# Reshaping a minibinder against a CHC2 zinc finger protein

The surface covered by this binder combines the target's N-terminal tail, a short strand, a charged loop and helices bearing aromatic side chains. The target is a CHC2 zinc finger domain-containing protein from uncultured Schaedlerella sp., possibly just one domain of it, and the binder is a helical miniprotein of 72 residues.

Target: MFIPPFSIADVADLLAIQRLQNDSSGSFPVVCPFCGDRRGKMNFCVWKDGEIKNTYHCYDCGAQGNMLQLYAELNGLSGEKRYKNAYWKIMRRLETVQKNALPISM

Starting binder: QSEKELEYLFEELKKNKEEAKEIYKELKKIIEKGINLDEIEKIADESFDDNLPEEVKYMLLGIEEAIMKAKQ

Folding the sequences together gives this model.
Amino acid sequence: MFIPPFSIADVADLLAIQRLQNDSSGSFPVVCPFCGDRRGKMNFCVWKDGEIKNTYHCYDCGAQGNMLQLYAELNGLSGEKRYKNAYWKIMRRLETVQKNALPISM
Amino acid sequence: QSEKELEYLFEELKKNKEEAKEIYKELKKIIEKGINLDEIEKIADESFDDNLPEEVKYMLLGIEEAIMKAKQ
Repeated sequence: MFIPPFSIADVADLLAIQRLQNDSSGSFPVVCPFCGDRRGKMNFCVWKDGEIKNTYHCYDCGAQGNMLQLYAELNGLSGEKRYKNAYWKIMRRLETVQKNALPISM
Repeated sequence: QSEKELEYLFEELKKNKEEAKEIYKELKKIIEKGINLDEIEKIADESFDDNLPEEVKYMLLGIEEAIMKAKQ
């Protein structure tokens, strides 16, 4: 029905989360930003079986959620509007990255 | 647009039915007219709840984004 304008992969890049492998079939392992696991137990899933997911799950520490929760947890956002605030902060930061790339090329 | 019509559209959008995409498009057209943007923003903000289905939350956020653009 409605597709969000960014993915958990975009959020991972924005937050400089280190990928351990390239994307394979819609998901990829990262260094867990919550427990520091480097053995590939934290998985970011963009899509699976033709469905958009944008979720994370660490099989070492159990941290899991969606991309708005990911941003909110790692940036200390709290309160009733934390996921709404996460969305807007992600959007503004991604727009800034795009603007800086374009003016440099021109 | 009347306040009651706007409230109806937001209530129907939150049901996340087959019509949700068309309601989203209608709300964006209303916002592009630039009329009563503060009232539309108030209703959109009051409609948002972290417990709503993900698709509904993203549509509501898209509506608020359209309002911000219309105010520029």

All structures and binding changes described here were computed, and none was checked by measurement. Each step edited the binder and compared the result with the parent sequence, the best design up to that point. The starting binder had no reliably modelled position on the target.

## Step 1: Leu61Thr

Leu61, in the binder's fourth helix, had no assignable contacts. Predicted affinity fell when it became the smaller, more polar threonine. The variant also lacked a dependable pose, leaving the drop unexplained, and the edit was discarded.

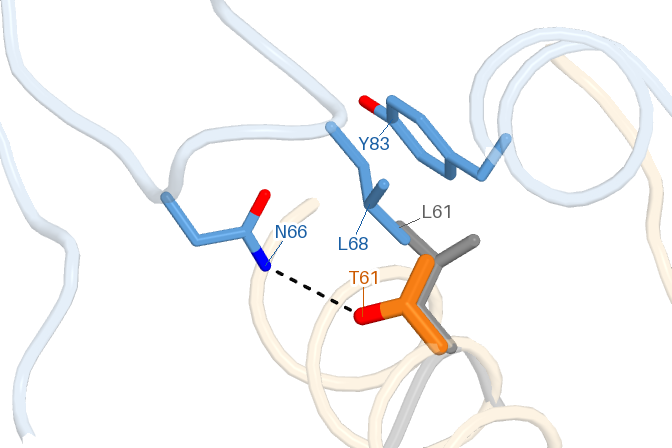
Leu61Thr near target Asn66, Leu68 and Tyr83, with the old binder laid onto the new pose, the old side chain gray, the new one orange and target residues blue. Here and below, any dashes link polar atoms that lie close in one sampled model; only those that persist from model to model count as bonds in the text.

## Step 2: Glu18Asn

This edit removed a negative charge from the second helix, where Glu18 had no known partner. Computed binding stayed about level. The placement remained uncertain, and the parent sequence was retained.

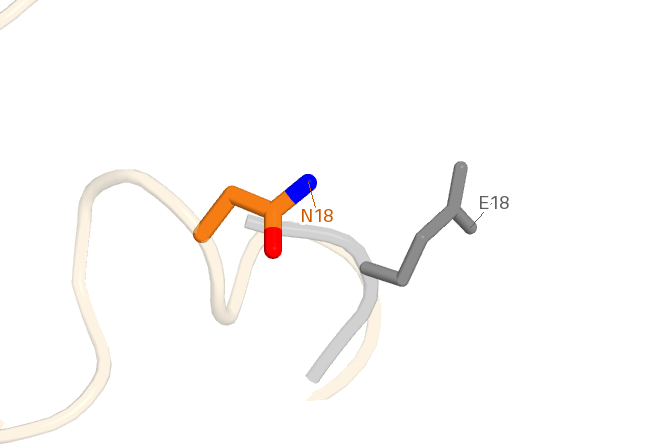
Glu18Asn, with the old binder laid onto the new pose and no target residue close enough to draw.

## Step 3: Asp50Phe, Glu64Ser, Glu65Pro

Three acidic residues without established contacts were replaced, Asp50 in a loop and the others in the fourth helix. Computed binding went down, and the set was dropped. No clear pose emerged. Proline may have disrupted the helix, but its effect could not be separated from the other edits.

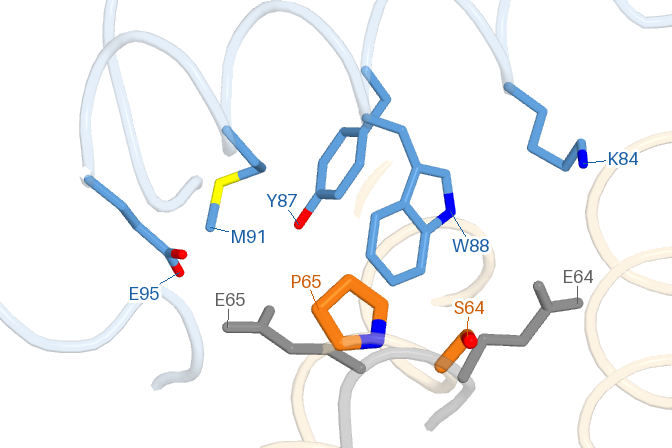
Glu64Ser and Glu65Pro near target Lys84, Tyr87, Trp88, Met91 and Glu95.

## Step 4: Asp49Ser, Met59Ile, Glu65Met

The edits fell on loop residue Asp49 and on Met59 and Glu65 in the fourth helix, none yet with a defined partner. Predicted affinity rose, and this variant became the parent sequence.

The binder now adopted a credible pose. Ile59 lay against target Phe2 and Met65 against target Trp88 and Met91, while Ser49 made no consistent contact. Nonpolar side chains plausibly suited these oily patches, although no single edit could be credited.

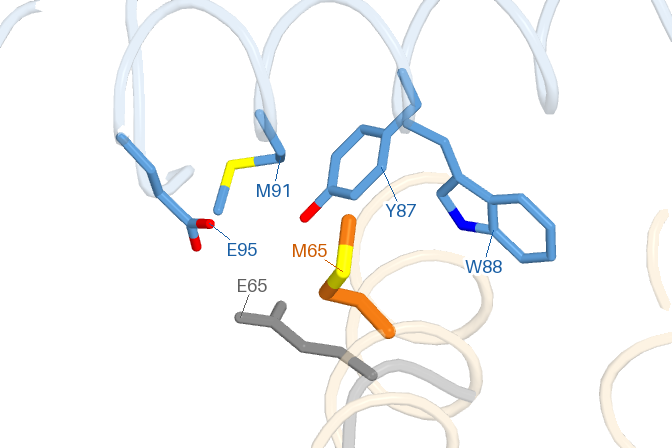
Glu65Met beside target Tyr87, Trp88, Met91 and Glu95.

## Step 5: Lys57Glu

Lys57, in the fourth helix, only grazed target Asn66. Reversing its charge made predicted affinity fall sharply, so the edit was rejected. The pose became unreliable. So faint a contact hardly explained the loss, but a glutamate may have been repelled by the binder's own Asp50 and Glu54.

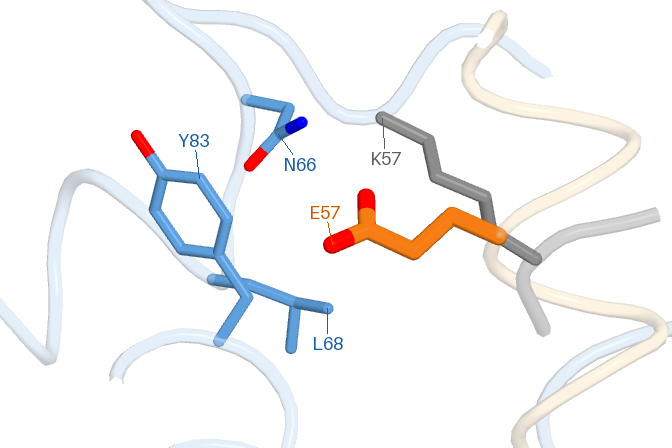
Lys57Glu with target Asn66, Leu68 and Tyr83.

## Step 6: Glu54Asn

Glu54, early in the fourth helix, formed a hydrogen bond with target Asn66. With asparagine there, computed binding was essentially unchanged, and the parent sequence stood. Asn54 kept the bond and also rested against that residue, suggesting that a neutral polar group could do the job. Elsewhere, some contacts appeared and others vanished.

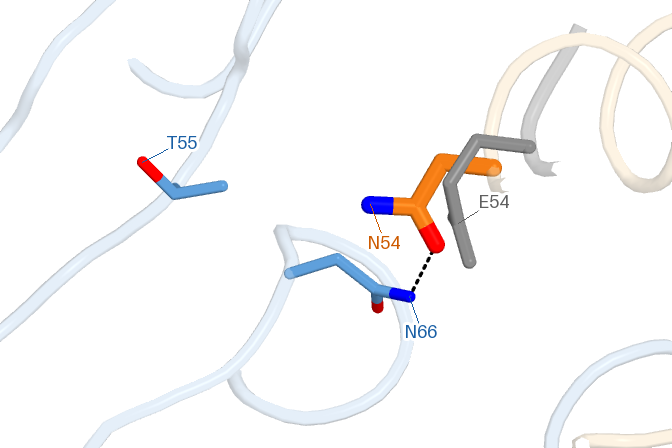
Glu54Asn next to target Thr55 and Asn66.

## Step 7: Glu55Tyr, Glu64Trp, Lys69Asn

All three positions lay in the fourth helix. Glu55 touched target Met1 and Phe2 and hydrogen-bonded to the latter's backbone. Glu64 formed a salt bridge with target Lys84 and leaned on target Trp88, while Lys69 paired with target Glu95.

Computed binding went down, and the edits were abandoned. The model no longer placed the binder with confidence. Lost charge pairing or crowding by the new rings could have been responsible.

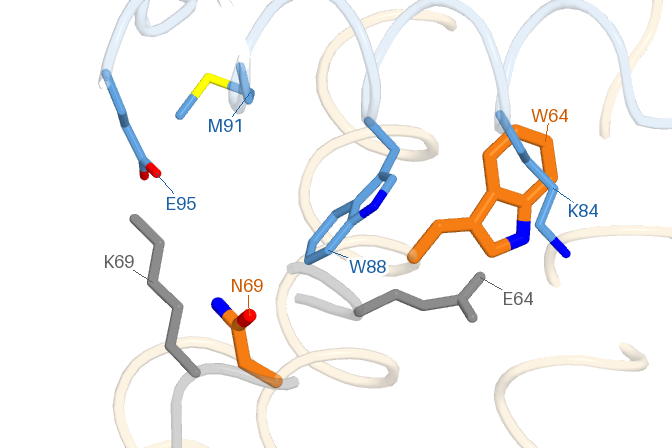
Glu64Trp and Lys69Asn near target Lys84, Trp88, Met91 and Glu95.

## Step 8: Gly62Arg

Gly62, midway along the fourth helix, brushed target Tyr87. Predicted affinity fell with arginine, which was not kept. No trustworthy pose remained. The long, positive side chain may have fitted poorly between target Phe2 and Tyr87.

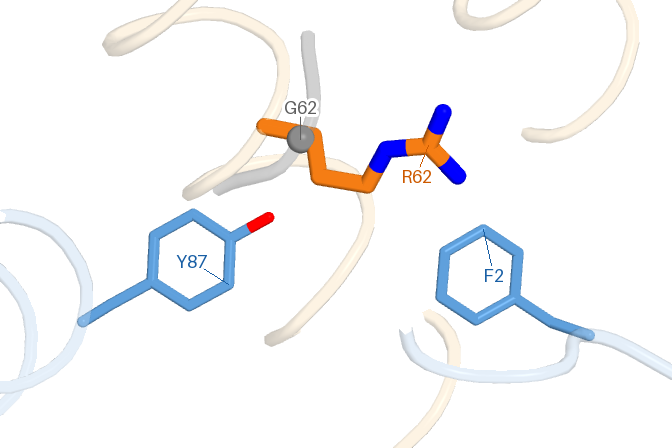
Gly62Arg with target Phe2 and Tyr87.

## Step 9: Leu9Gln

Leu9 reached from the first helix to target Phe2. Glutamine sent computed binding steeply down, and leucine stayed. The variant had no settled pose. A polar amide probably made a poor cover for the phenyl ring and may also have loosened the binder's own helix packing.

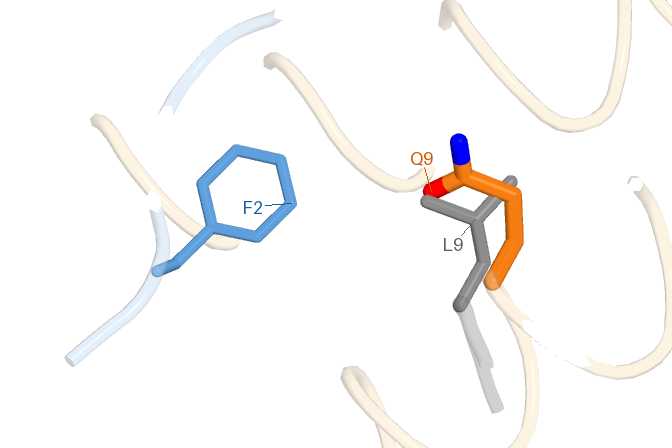
Leu9Gln beside target Phe2.

## Step 10: Asp45Ala

Asp45, in the third helix, made a salt bridge with target Lys84. Predicted affinity held roughly steady with alanine, and the parent sequence was unchanged. Ala45 scarcely reached the lysine. The bridge seemed dispensable, perhaps because binder Glu64 offered the same lysine another partner.

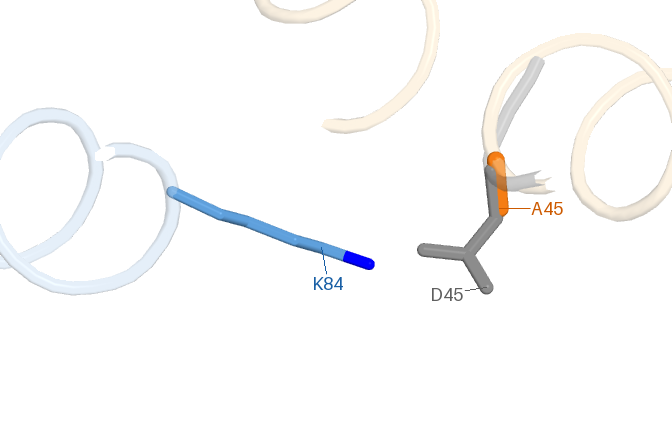
Asp45Ala beside target Lys84.

## Step 11: Glu12Met, Tyr58Ala, Met65Leu

Glu12, in the first helix, touched target Phe2. In the fourth helix, Tyr58 nestled among target Phe2, Pro4, Met67, Leu68 and Tyr87, and Met65 met target Trp88 and Met91.

Predicted affinity fell, so none of the edits was carried forward. The pose was no longer dependable. Emptying the space filled by the tyrosine ring was a likely cause, though it was not tested alone.

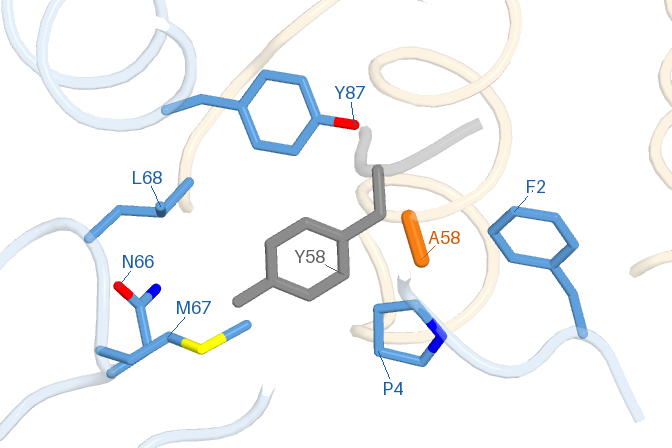
Tyr58Ala among target Phe2, Pro4, Met67, Leu68 and Tyr87.

## Step 12: Tyr58Trp

Here Tyr58 alone was changed, putting a larger aromatic group in the pocket it occupied between the target's tail and helices. Computed binding went down, and tyrosine was retained. With tryptophan the placement was uncertain, suggesting that the pocket needed a particular size and shape of ring.

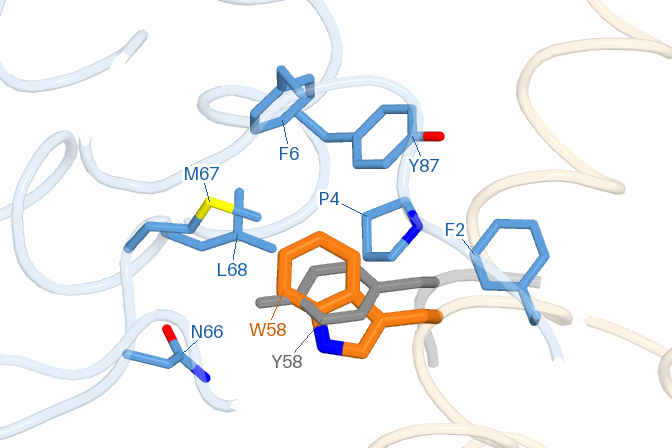
Tyr58Trp among target Phe2, Pro4, Phe6, Met67, Leu68 and Tyr87.

## Step 13: Ile35Glu, Met65Gln, Ile67Val

Neither Ile35, in a loop, nor Ile67, in the fourth helix, had a lasting target contact, whereas Met65 lay on target Trp88 and Met91. Predicted affinity barely moved, and the edits were not adopted.

Glu35 and Val67 stayed out of the interface. Gln65 still touched target Trp88 but not Met91, and binder Lys69 lost its salt bridge. New contacts from binder Glu12 and Phe48 may have compensated.

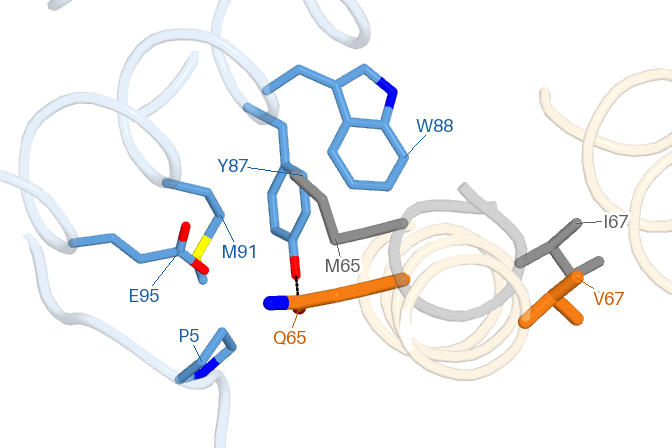
Met65Gln and Ile67Val near target Tyr87, Trp88, Met91 and Glu95.

## Step 14: Glu55Met, Lys57Ile, Leu61Thr, Gly62Glu

These edits ran along the fourth helix. Glu55 had engaged target Met1 and Phe2, and Leu61 had rested on target Lys84 and Tyr87. Lys57 and Gly62 had only skimmed target Asn66 and Tyr87, respectively.

Computed binding went up substantially, making this the new parent sequence. Met55 lay on target Phe2, Ile57 met target Tyr83, and Thr61 touched target Lys84, Tyr87 and Trp88. Glu62 pressed against target Phe2 and Tyr87 and hydrogen-bonded to the tyrosine. Binder Asp45 and Phe48 also reached target Lys81, while the Lys69 salt bridge disappeared.

Fuller coverage of the target's aromatic rings plausibly helped, but the credit belonged to the set. Leu61Thr had been unfavorable in step 1, so either its effect depended on context or the other edits outweighed it.

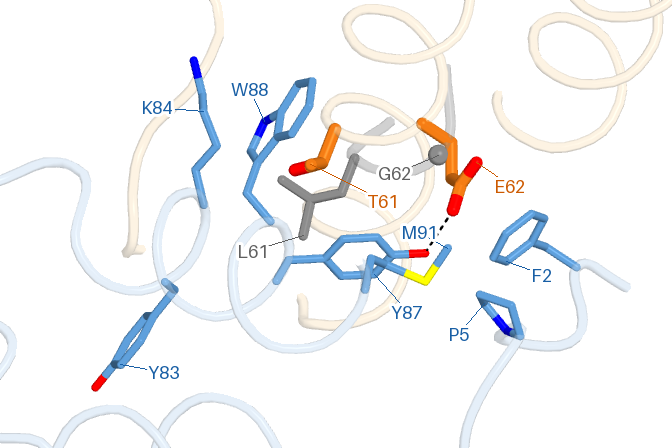
Leu61Thr and Gly62Glu near target Phe2, Tyr83, Lys84, Tyr87 and Trp88.

## Step 15: Asp50Lys, Met55Leu, Glu62Asp, Glu64Arg

Asp50 sat against the target's Lys81 and Tyr83, hydrogen-bonded to the backbone of its Arg82 and Tyr83, and formed a salt bridge with that arginine. Met55 touched target Phe2, Glu62 engaged target Phe2 and Tyr87, and Glu64 paired with target Lys84.

Predicted affinity fell a long way, and the set was rejected. No reliable pose survived. Both charge reversals would have faced positive target residues, making repulsion plausible, though shortening Glu62 could also have contributed.

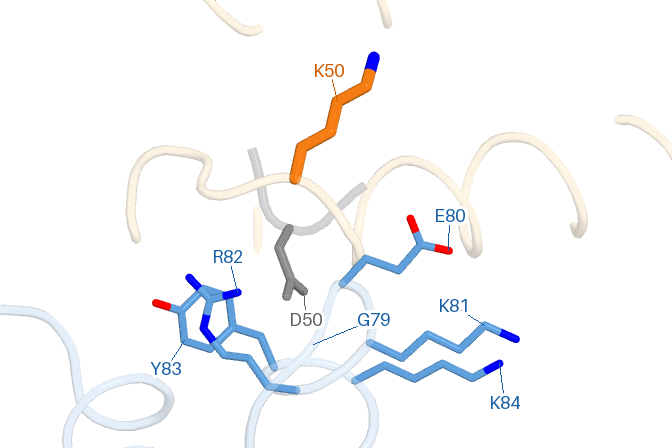
Asp50Lys beside target Lys81, Arg82, Tyr83 and Lys84.

## Step 16: Met65Trp

Met65 now contacted target Tyr87, Trp88 and Met91. Tryptophan raised predicted affinity and entered the parent sequence.

Trp65 lay across target Trp88, Met91 and Arg92, and binder Lys69 regained its bridge to target Glu95. Ile57 and Glu62 lost their packing against target Tyr83 and Tyr87, respectively. The broad indole ring probably covered this helical face more effectively than a slender side chain.

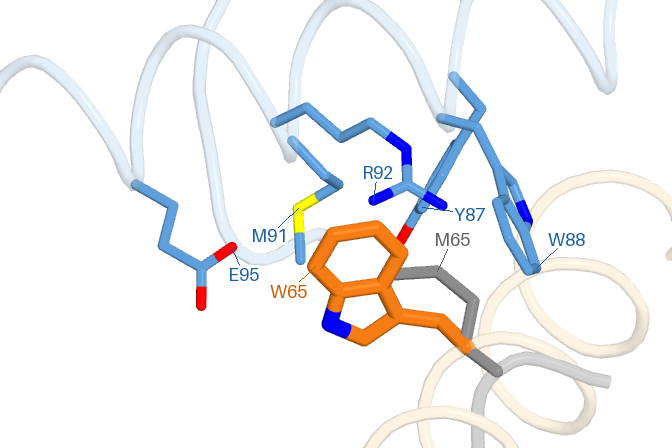
Met65Trp with target Tyr87, Trp88, Met91, Arg92 and Glu95.

## Step 17: Lys17Gly

Lys17, in the loop after the first helix, had no persistent target contact. Computed binding went up with glycine, and the edit was carried forward. Gly17 also stayed clear of the target, although binder Ile57 recovered its contact with target Tyr83. Glycine may have eased the turn between helices, but the contacts gave no direct explanation.

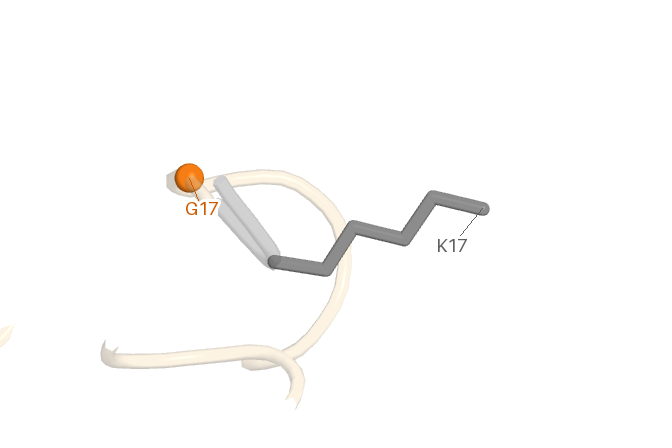
Lys17Gly, with no target residue near enough to draw.

## Step 18: Glu12Met

Glu12 now lay against target Met1 and Phe2 and hydrogen-bonded to their backbone. Predicted affinity fell with methionine, so glutamate stayed. Met12 still touched both residues, and binder Tyr8 reached target Phe2, but the hydrogen bonds were gone. Nonpolar contact apparently could not replace a carboxylate holding the tail's backbone.

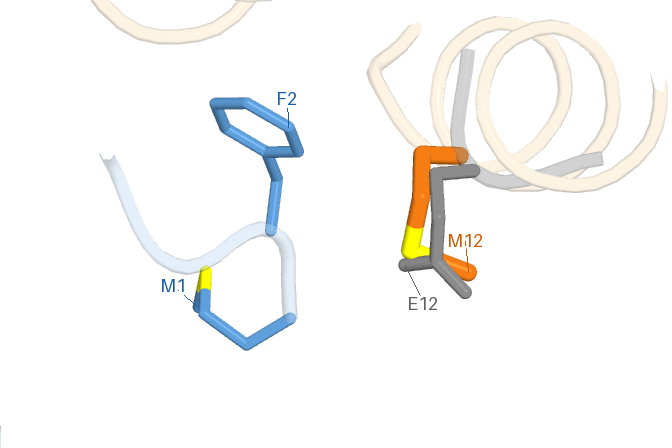
Glu12Met beside target Met1 and Phe2.

## Step 19: Asp50Glu, Tyr58Val, Glu62Ile

Asp50 gripped the target from Lys81 to Tyr83, Tyr58 filled its pocket, and Glu62 touched target Phe2 and hydrogen-bonded to target Tyr87. Computed binding went down heavily, and the parent sequence was kept.

The variant could not be placed reliably. Glutamate might have overshot the backbone partners, valine would have underfilled the pocket, and isoleucine could offer no side-chain hydrogen bond. Their shares of the loss were unknown.

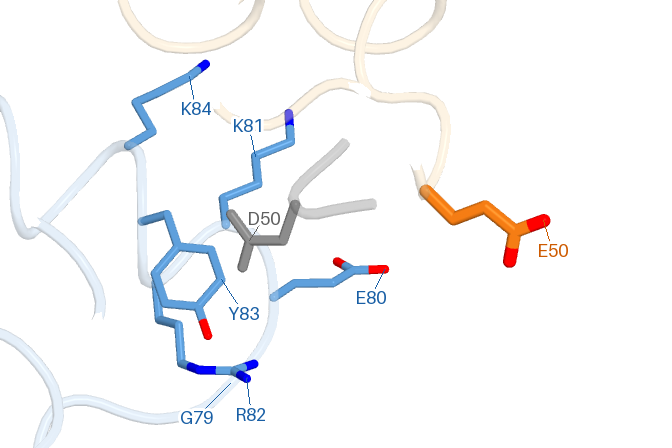
Asp50Glu near target Lys81, Arg82 and Tyr83, with the variant laid onto the earlier design's pose.

## The resulting binder

The best design came from step 17, with a confidently modelled interface and predicted affinity far above the start. It carried Lys17Gly, Asp49Ser, Glu55Met, Lys57Ile, Met59Ile, Leu61Thr, Gly62Glu and Glu65Trp.

Final binder: QSEKELEYLFEELKKNGEEAKEIYKELKKIIEKGINLDEIEKIADESFSDNLPEMVIYILTEIEWAIMKAKQ

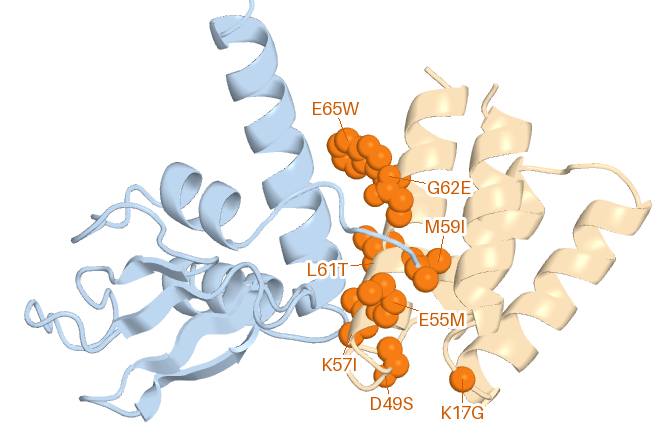
The final complex, with the target pale blue, the binder pale orange and side chains that differ from the start as orange spheres.

## What this target wants from a binder

The predictions favored a binder whose fourth helix covered the target's aromatic residues. Binder Leu9, Met55 and Ile59 gave target Phe2 nonpolar surroundings, and Tyr58 filled the adjoining pocket. Ile57 met target Tyr83, Thr61 met target Lys84 and Tyr87, and Trp65, supported by Met68, covered target Trp88. Single edits backed leucine at 9, tyrosine at 58 and tryptophan at 65, whereas the choices at 55, 57, 59, 61 and 62 were favored only in combination.

Around this core, the models favored well-placed acids on the binder: Glu12 for the backbone of the target's tail, Glu62 for target Tyr87, and Asp50 and Glu64 for the positive stretch from target Lys81 to Lys84. The charges at binder positions 45 and 54 looked optional, and glycine was preferred to lysine at 17, away from the interface.

The predictions argued against glutamine at binder position 9, methionine at 12, glutamate at 57, tryptophan at 58 and arginine at 62. With less certainty, since these came in groups, they also discouraged small residues at 58, proline at 65 and positive charges at 50 and 64.